# Shaping a minibinder against a lysine-specific metallo-endopeptidase domain

Our target is a protein from Pseudomonadota with a lysine-specific metallo-endopeptidase domain, and we may be looking at just one domain of it.

Here is the target sequence: MSIQLNIGDHISSEPDFIAIPRELRGQAQWARTKAKWIARTIASAAVYFRSLSGGRSLTDLLNDRSIWVNYHASSDDFGYTDAVGGSEIAITTRSFRIGRWTVLATLVHELAHVNGASGDGGSQDAERAVLECGLGRRSELRSGVDDPWTPYDPTIGG

We start from this 63-residue minibinder: RLGFRPEDFYGFDSSDFSTFYGAMKAFARRNGMTIEELESYDDDDDEIIDAFKEFVEENGFYR

This is the structural model for those sequences.
């Protein structure tokens, strides 16, 4: 029982959310697996996600089959969620091009939005979710490289 | 727990416990495995996941 990766078996209601290209599915699967590791082993992630207005733990979100992880062809943004409290996520060309740690960070960032984190450009709620998952350091979140210290730049999008 | 010896602390730096990856690296070293080997485990390998959780709790996780 798990969030669903769109491998061609889903037509998203969100414009431009499409199936994950075959060559990228391994990274998406790896990211889902490691998000589940984080959810079971990193207490700050569990506490923080329950504190969001959606009230669910990261484990609960990762087990929700109504949530779909799609692909979006953006070269600029890291990821998208259809709405705060929504059910459609996309991870972008940019995230996949950087690598699997960025894909993982993007996934937990967007799940924070599904769980109630604000989507406003000045909000740090989803950025904090990434840090509470042990992905990145506050001083290094601006670069977006394939490592766990700087996997995601929250100022670009998502 | 897969193994623990005092000599396993050599080579750790403070950043090893400040990230998920750093904790994994420290745990792998403690247990005589490579980080690549540890990263290859699935989400249903309960014994190693529970051992990793215990390791994180015992050694602190910092942000």
């Amino acid at each position: 029982m798990s969030i669903q990766l769109n491998i061609g078996d889903h037509i998203s209601s969100e414009p431009d959310f499409i199936a994950i290209p075959r060559e990228l599915r391994g990274q998406a699967q790896w990211a889902r697996t490691k998000a589940k590791w984080i959810a079971r082993t990193i207490a700050s992630a569990a506490v923080y996600f329950r504190s969001l207005s959606g009230g669910r733990s990261l484990t609960d979100l990762l087990n929700d089959r109504s949530i779909w992880v799609n692909y979006h062809a953006s070269s600029d943004d890291f990821g998208y969620t259809d709405a705060v409290g929504g059910s459609e996520i996309a991870i972008t060309t940019r995230s996949f091009r950087i690598g699997r740690w960025t894909v993982l960070a993007t996934l937990v960032h967007e799940l924070a939005h599904v769980n109630g984190a604000s989507g406003d450009g000045g909000s740090q709620d989803a950025e904090r979710a990434v840090l509470e998952c042990g992905l990145g350091r506050r001083s290094e979140l601006r670069s977006g490289v394939d490592d766990p210290w700087t996997p995601y730049d929250p100022t670009i999008g998502g | 727990r897969l193994g623990f010896r005092p000599e396993d602390f050599y080579g750790f730096d403070s950043s090893d416990f400040s990230t998920f990856y750093g904790a994994m690296k420290a745990f792998a070293r403690r247990n005589g495995m490579t980080i690549e080997e540890l990263e290859s485990y699935d989400d249903d390998d309960d014994e190693i996941i529970d051992a990793f959780k215990e390791f994180v709790e015992e050694n602190g996780f910092y942000r």

The site runs along a helical stretch of the target carrying K34, K36, W37, R40 and T41, and takes in R100, W101 and the loop from G134 to R137. It offers aromatic rings amid positive charges.

Every structure and binding effect you will meet here is computed, not measured. Each mutant is built on the running best and compared with it, and mutated positions always belong to the binder.

## The binder's helices and neighbouring loops

We begin with T to E at position 19 and K to P at position 53. This variant is predicted to lose a great deal of affinity. T19, in helix 1, lies against target R137 and W149, while K53, in helix 3, meets target T41. The mutant cannot be placed reliably. Proline may disrupt helix 3, but we cannot separate the two mutations.

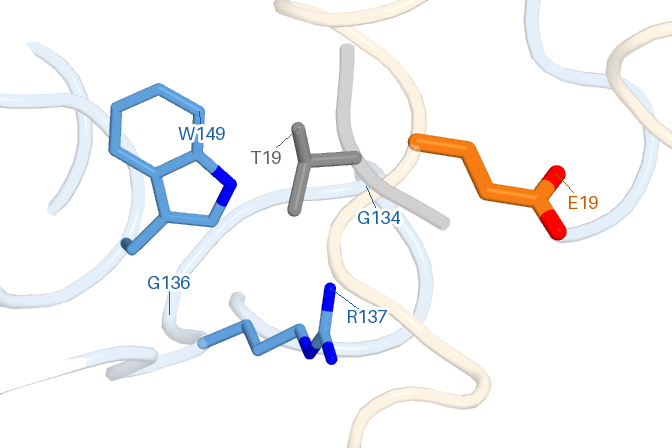
T to E at position 19 near target R137 and W149, with the old side chain gray, the new one orange and target residues blue. Throughout, dashed lines are the polar contacts of just the one model drawn; the text goes by what most predictions agree on, which may be fewer bonds.

Now take F to A at position 17, S to P at position 18 and Y to D at position 62, all in loops. They leave the predicted hold on the target about as it was. D62 newly reaches target I42 and A43 and makes a backbone hydrogen bond with S44. But the binder shifts, and its Y21 leaves target P148 and W149. Gains and losses may cancel, and we keep the starting design.

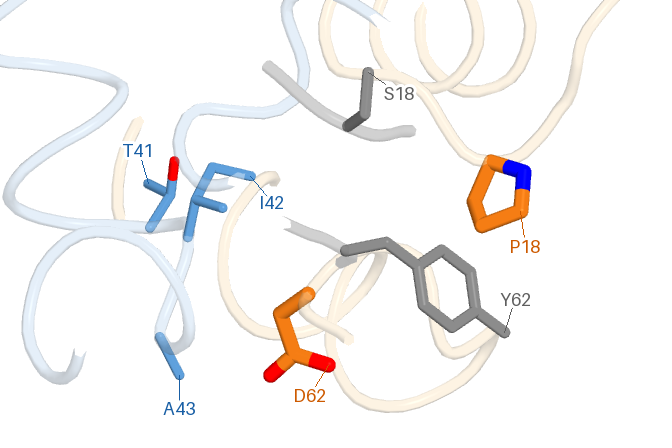
Y to D at position 62 and S to P at position 18, with target T41, I42 and A43, the old binder laid onto the new pose.

In helix 3, we try I to L at position 49 and K to Q at position 53. Think of these as a large downgrade to predicted binding. L49 still lies against target W37 and R40, and Q53 even adds a hydrogen bond to the R40 backbone. Elsewhere, binder D42 loses its backbone hydrogen bond to target W37. These contacts hardly explain so large a drop.

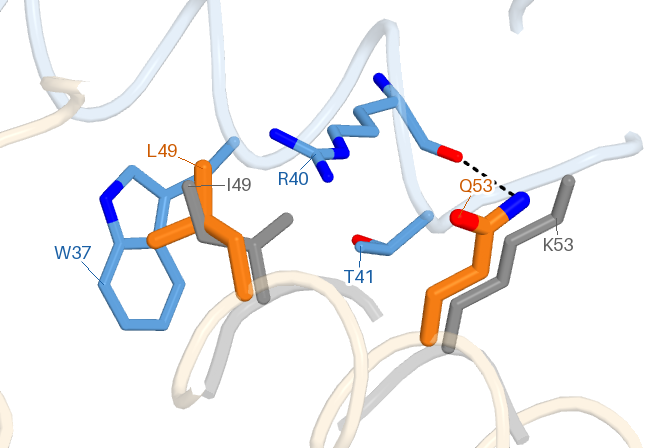
I to L at position 49 and K to Q at position 53, with target W37, R40 and T41.

The next mutant has F to L at position 4, D to S at position 16 and V to I at position 56. From what the model says, it likely binds far more weakly. Only V56 had a steady contact, with target I42, and the mutant has no dependable placement. Extra bulk at position 56 could matter, as could changes to the binder's loops.

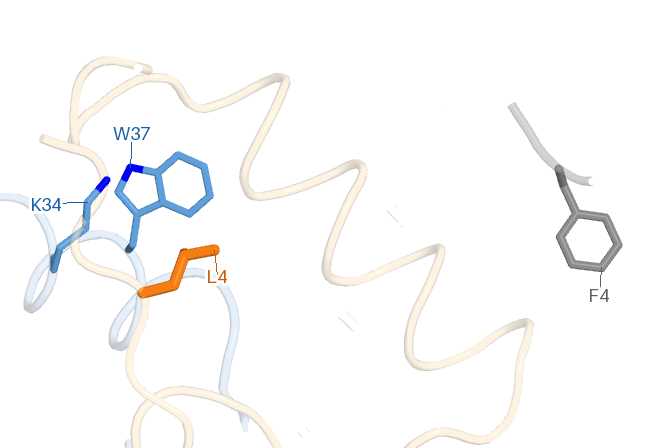
F to L at position 4, with target K34 and W37, the variant laid onto the earlier design's pose.

## The surfaces around target W101 and W37

Consider Y to P at position 21 and A to V at position 26, both in helix 1. This variant loses much of its predicted affinity. Y21 rests against target W101, P148 and W149, whereas A26 has no steady partner. No convincing complex emerges. Proline removes the aromatic ring, and valine suits a helix less well than alanine, so either could contribute.

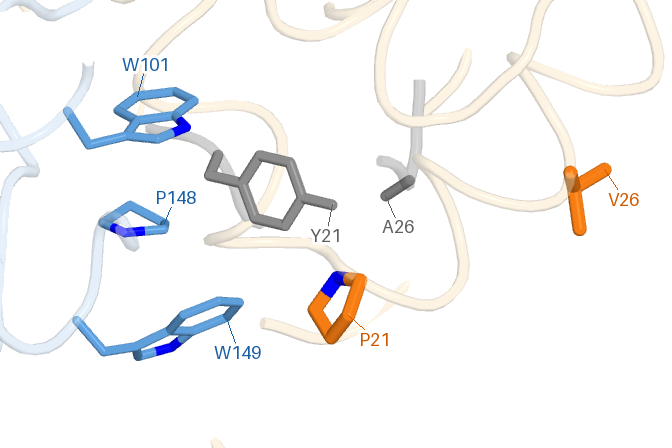
Y to P at position 21 and A to V at position 26, with target W101, P148 and W149, the variant laid onto the earlier design's pose.

Then come S to E at position 15, Y to F at position 21 and F to L at position 52. They leave the modelled hold far looser. The binder shifts, with E15 meeting target R138, and F21 keeps target W101 but loses P148 and W149. L52 still touches target W37 and T41, although leucine may cover them less well than a flat ring.

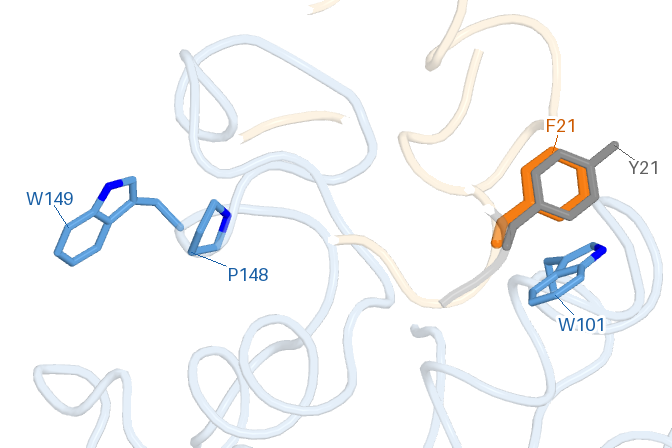
Y to F at position 21, with target W101, P148 and W149.

What about D to F at position 50 with F to Y at position 52? Think of this pair as a severe downgrade to computed binding. The mutant's position on the target is uncertain. Phenylalanine cannot make the salt bridge that D50 forms with target R40, and tyrosine may bring an unwelcome hydroxyl to target W37 and T41.

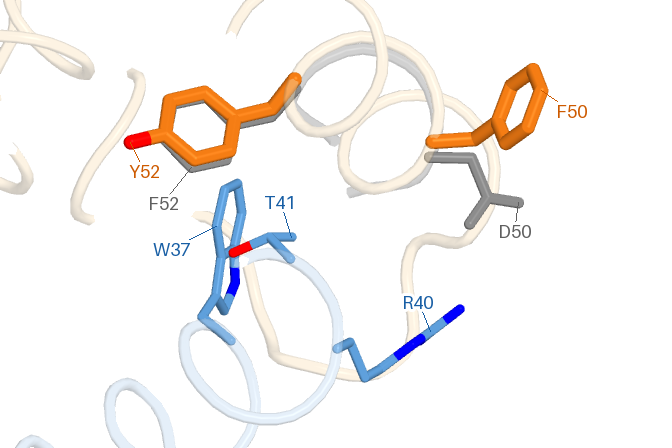
F to Y at position 52 and D to F at position 50, with target W37, R40 and T41.

We turn to Y to F at position 21, L to V at position 38 and F to R at position 52. According to the model, these likely diminish binding sharply. L38 and F52 both lie against target W37, and Y21 against target W101. With no trustworthy complex, we can only infer that a smaller side chain and a charged one spoil the greasy surround of W37.

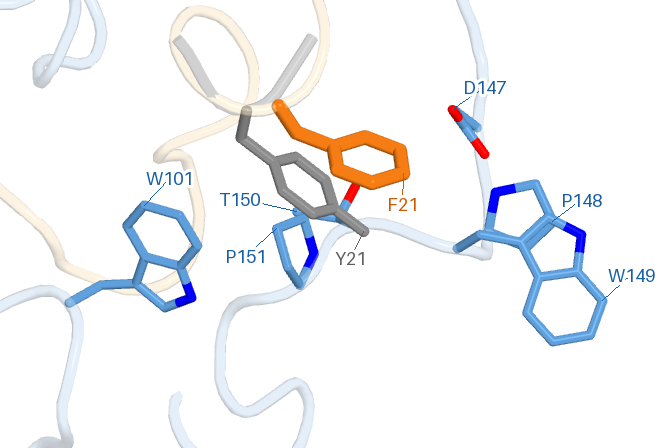
Y to F at position 21, with target W101 and D147 through P151.

Next are S to R at position 15, E to P at position 39 and I to L at position 48. The predicted affinity of this variant falls steeply. E39, in helix 2, makes a backbone hydrogen bond to target K34 and a salt bridge with R100, and I48 touches target W37. The mutant finds no clear placement. Proline might distort helix 2, though nothing isolates it.

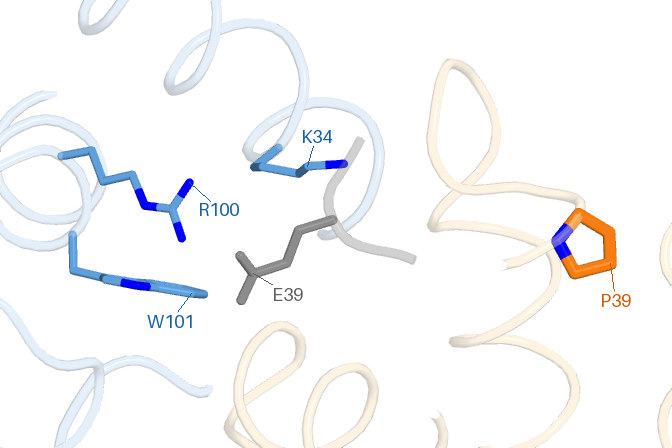
E to P at position 39, with target K34, R100 and W101, the variant laid onto the earlier design's pose.

Now we make S to P at position 18, T to R at position 19 and E to L at position 39. These leave the predicted hold tighter. L39 gives up the salt bridge to target R100, but keeps the hydrogen bond to K34, adds one to W30 and settles against W101, a natural partner for leucine. R19 bonds backbone to backbone with target G134, which P18 grazes, and binder M24 reaches target W37. We cannot apportion credit, and all three go into the new running best.

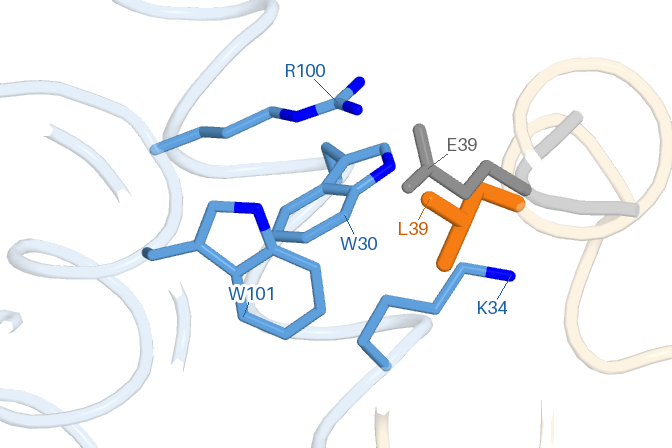
E to L at position 39, with target W30, K34, R100 and W101.

## The binder's loops and the edges of the site

On that background, take D to K at position 16, F to A at position 17 and Y to D at position 62. Think of these as an upgrade to predicted binding. A17 gives up phenylalanine's contact with target L131 and E132, and K16 has no steady partner here. D62 keeps target I42 and adds A43 and a backbone hydrogen bond with S44. A17 and D62 appeared in a neutral mutant earlier, so K16 or the changed background may matter. All three are carried forward.

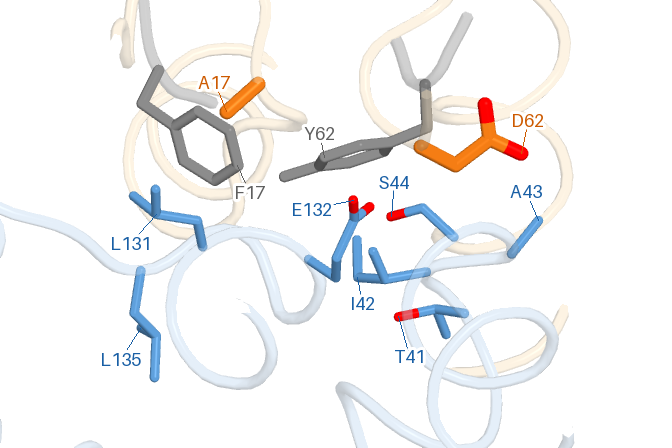
Y to D at position 62 and F to A at position 17, with target T41 through S44, L131, E132 and L135.

Here are Y to E at position 10 and N to H at position 59. From what the model says, they likely enhance binding. Position 10, in a loop, loses its contact with target Q124, and position 59, in helix 3, has no steady partner before or after. The binder shifts, but these contacts do not explain the gain. This mutant becomes the running best.

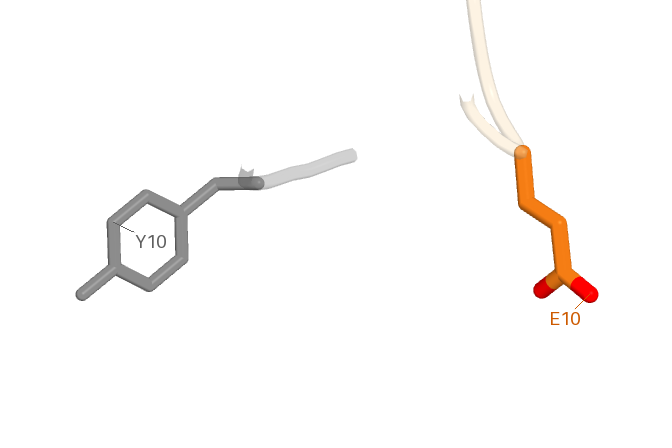
Y to E at position 10, with the old binder laid onto the new pose and no target residue close enough to draw.

## The charged and polar contacts along the rim

We now try D to N at position 43, D to A at position 46 and F to L at position 52. This variant is expected to lose affinity heavily. D43 forms a salt bridge with target K36, and D46 with R40. The mutant, which cannot be positioned with confidence, lacks both charges. It also loses the ring beside target W37, so we cannot blame charge alone.

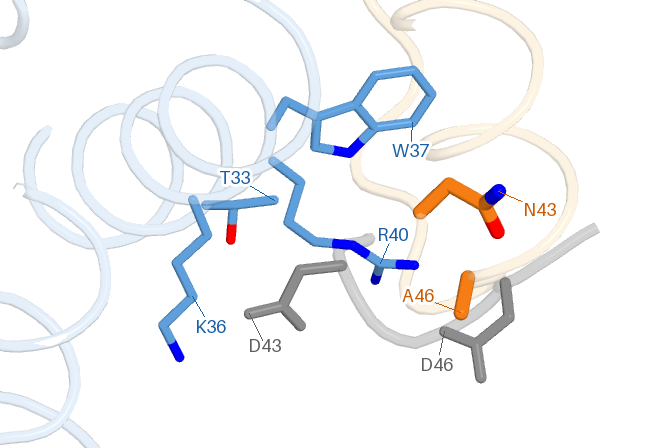
D to N at position 43 and D to A at position 46, with target T33, K36, W37 and R40, the variant laid onto the earlier design's pose.

Take R to A at position 19, D to E at position 50 and R to E at position 63. They leave the computed hold much looser. In the running best, R19 hydrogen-bonds to target S44 and the backbones of L131 and E132. Alanine keeps only the backbone bond with G134, suggesting that arginine's reach matters. E50 still pairs with target R40, and position 63 loses a faint touch on S44. The binder also shifts, breaking the salt bridge from its E36 to target R100.

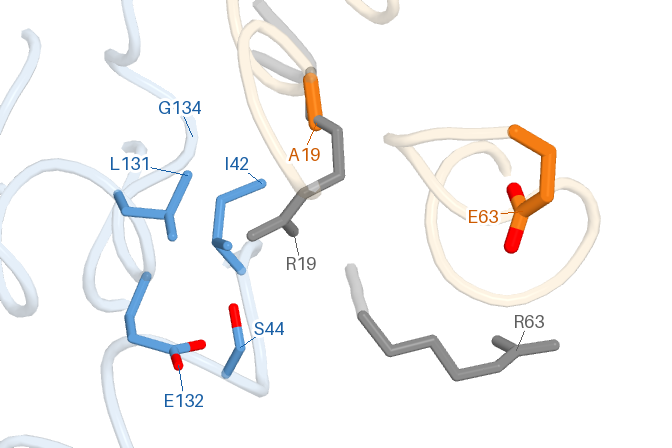
R to A at position 19 and R to E at position 63, with target I42, S44, L131, E132 and G134.

Then we have F to I at position 12, Y to L at position 21 and V to I at position 56. Think of these as a downgrade to modelled binding. L21 retains target W101, I56 retains T41, and I12 gains Q124, E127 and L131. But as the binder shifts, its K16 and P18 lose the contacts they have by now made with target L135 through R137. The new contacts apparently do not compensate.

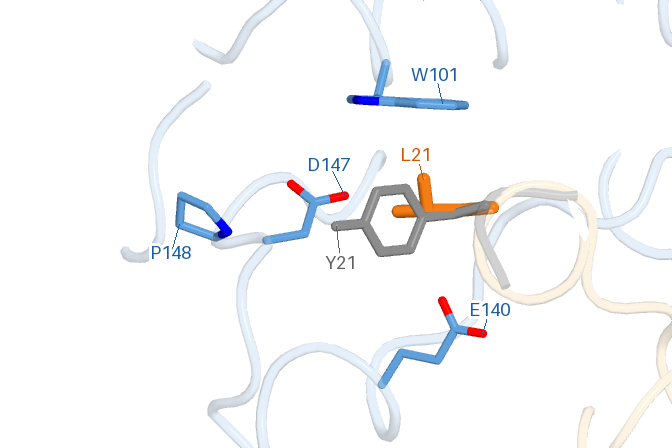
Y to L at position 21, with target W101, E140, D147 and P148.

Consider F to L at position 12, D to N at position 42 and D to N at position 62. The model says these likely diminish binding greatly. Position 12 has no steady partner either way. N42 loses the backbone hydrogen bond to target W37, and N62 lets go of target I42, A43 and S44. The binder shifts, and its K16 and P18 again detach. Those lost hydrogen bonds involved backbone, so the aspartates may act by setting loop shape.

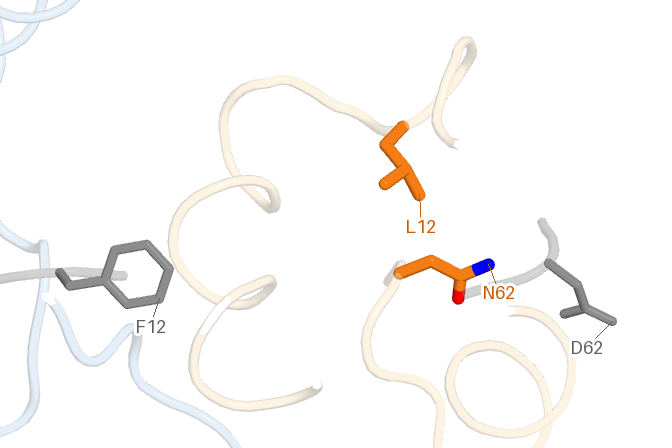
D to N at position 62 and F to L at position 12, with the old binder laid onto the new pose and no target residue close enough to draw.

## What this target wants

The overall best is the mutant that introduced E10 and H59, and it also carries K16, A17, P18, R19, L39 and D62. It is predicted to bind far better than the start, with a confidently modelled interface.

Here is its sequence: RLGFRPEDFEGFDSSKAPRFYGAMKAFARRNGMTIEELLSYDDDDDEIIDAFKEFVEEHGFDR

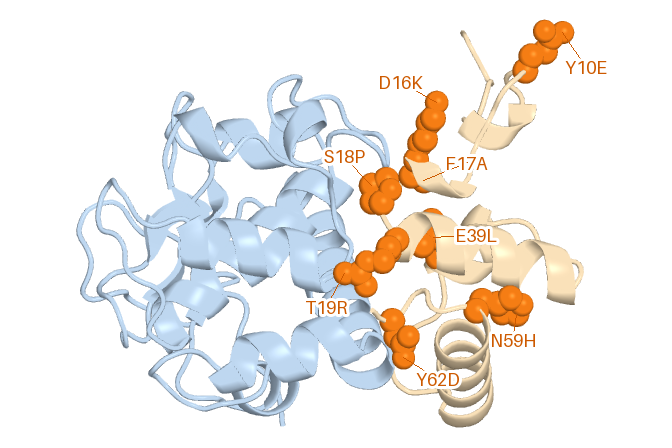
The whole final complex, with the target pale blue, the binder pale orange and side chains that differ from the start as orange spheres.

The predictions favor a hydrophobic surround for target W37, made of binder F20, M24, Y41, I48, I49 and F52, with binder F20, Y21 and L39 against target W101. Beside this core, they favor aspartates at positions 43, 46 and 50 facing target K36 and R40, and glutamate at 36 facing target R100.

At the edges, they favor binder K16, P18 and R19 along target G134 to R137, with the long arginine donating hydrogen bonds. They also favor aspartates at 42 and 62, where the binder's backbone bonds to the target.

They argue against prolines at helical positions 21, 39 and 53, against neutralizing those aspartates, and against replacing Y21 or F52, even with similar residues. Because mutations always came in groups, these preferences remain inferences about each single position.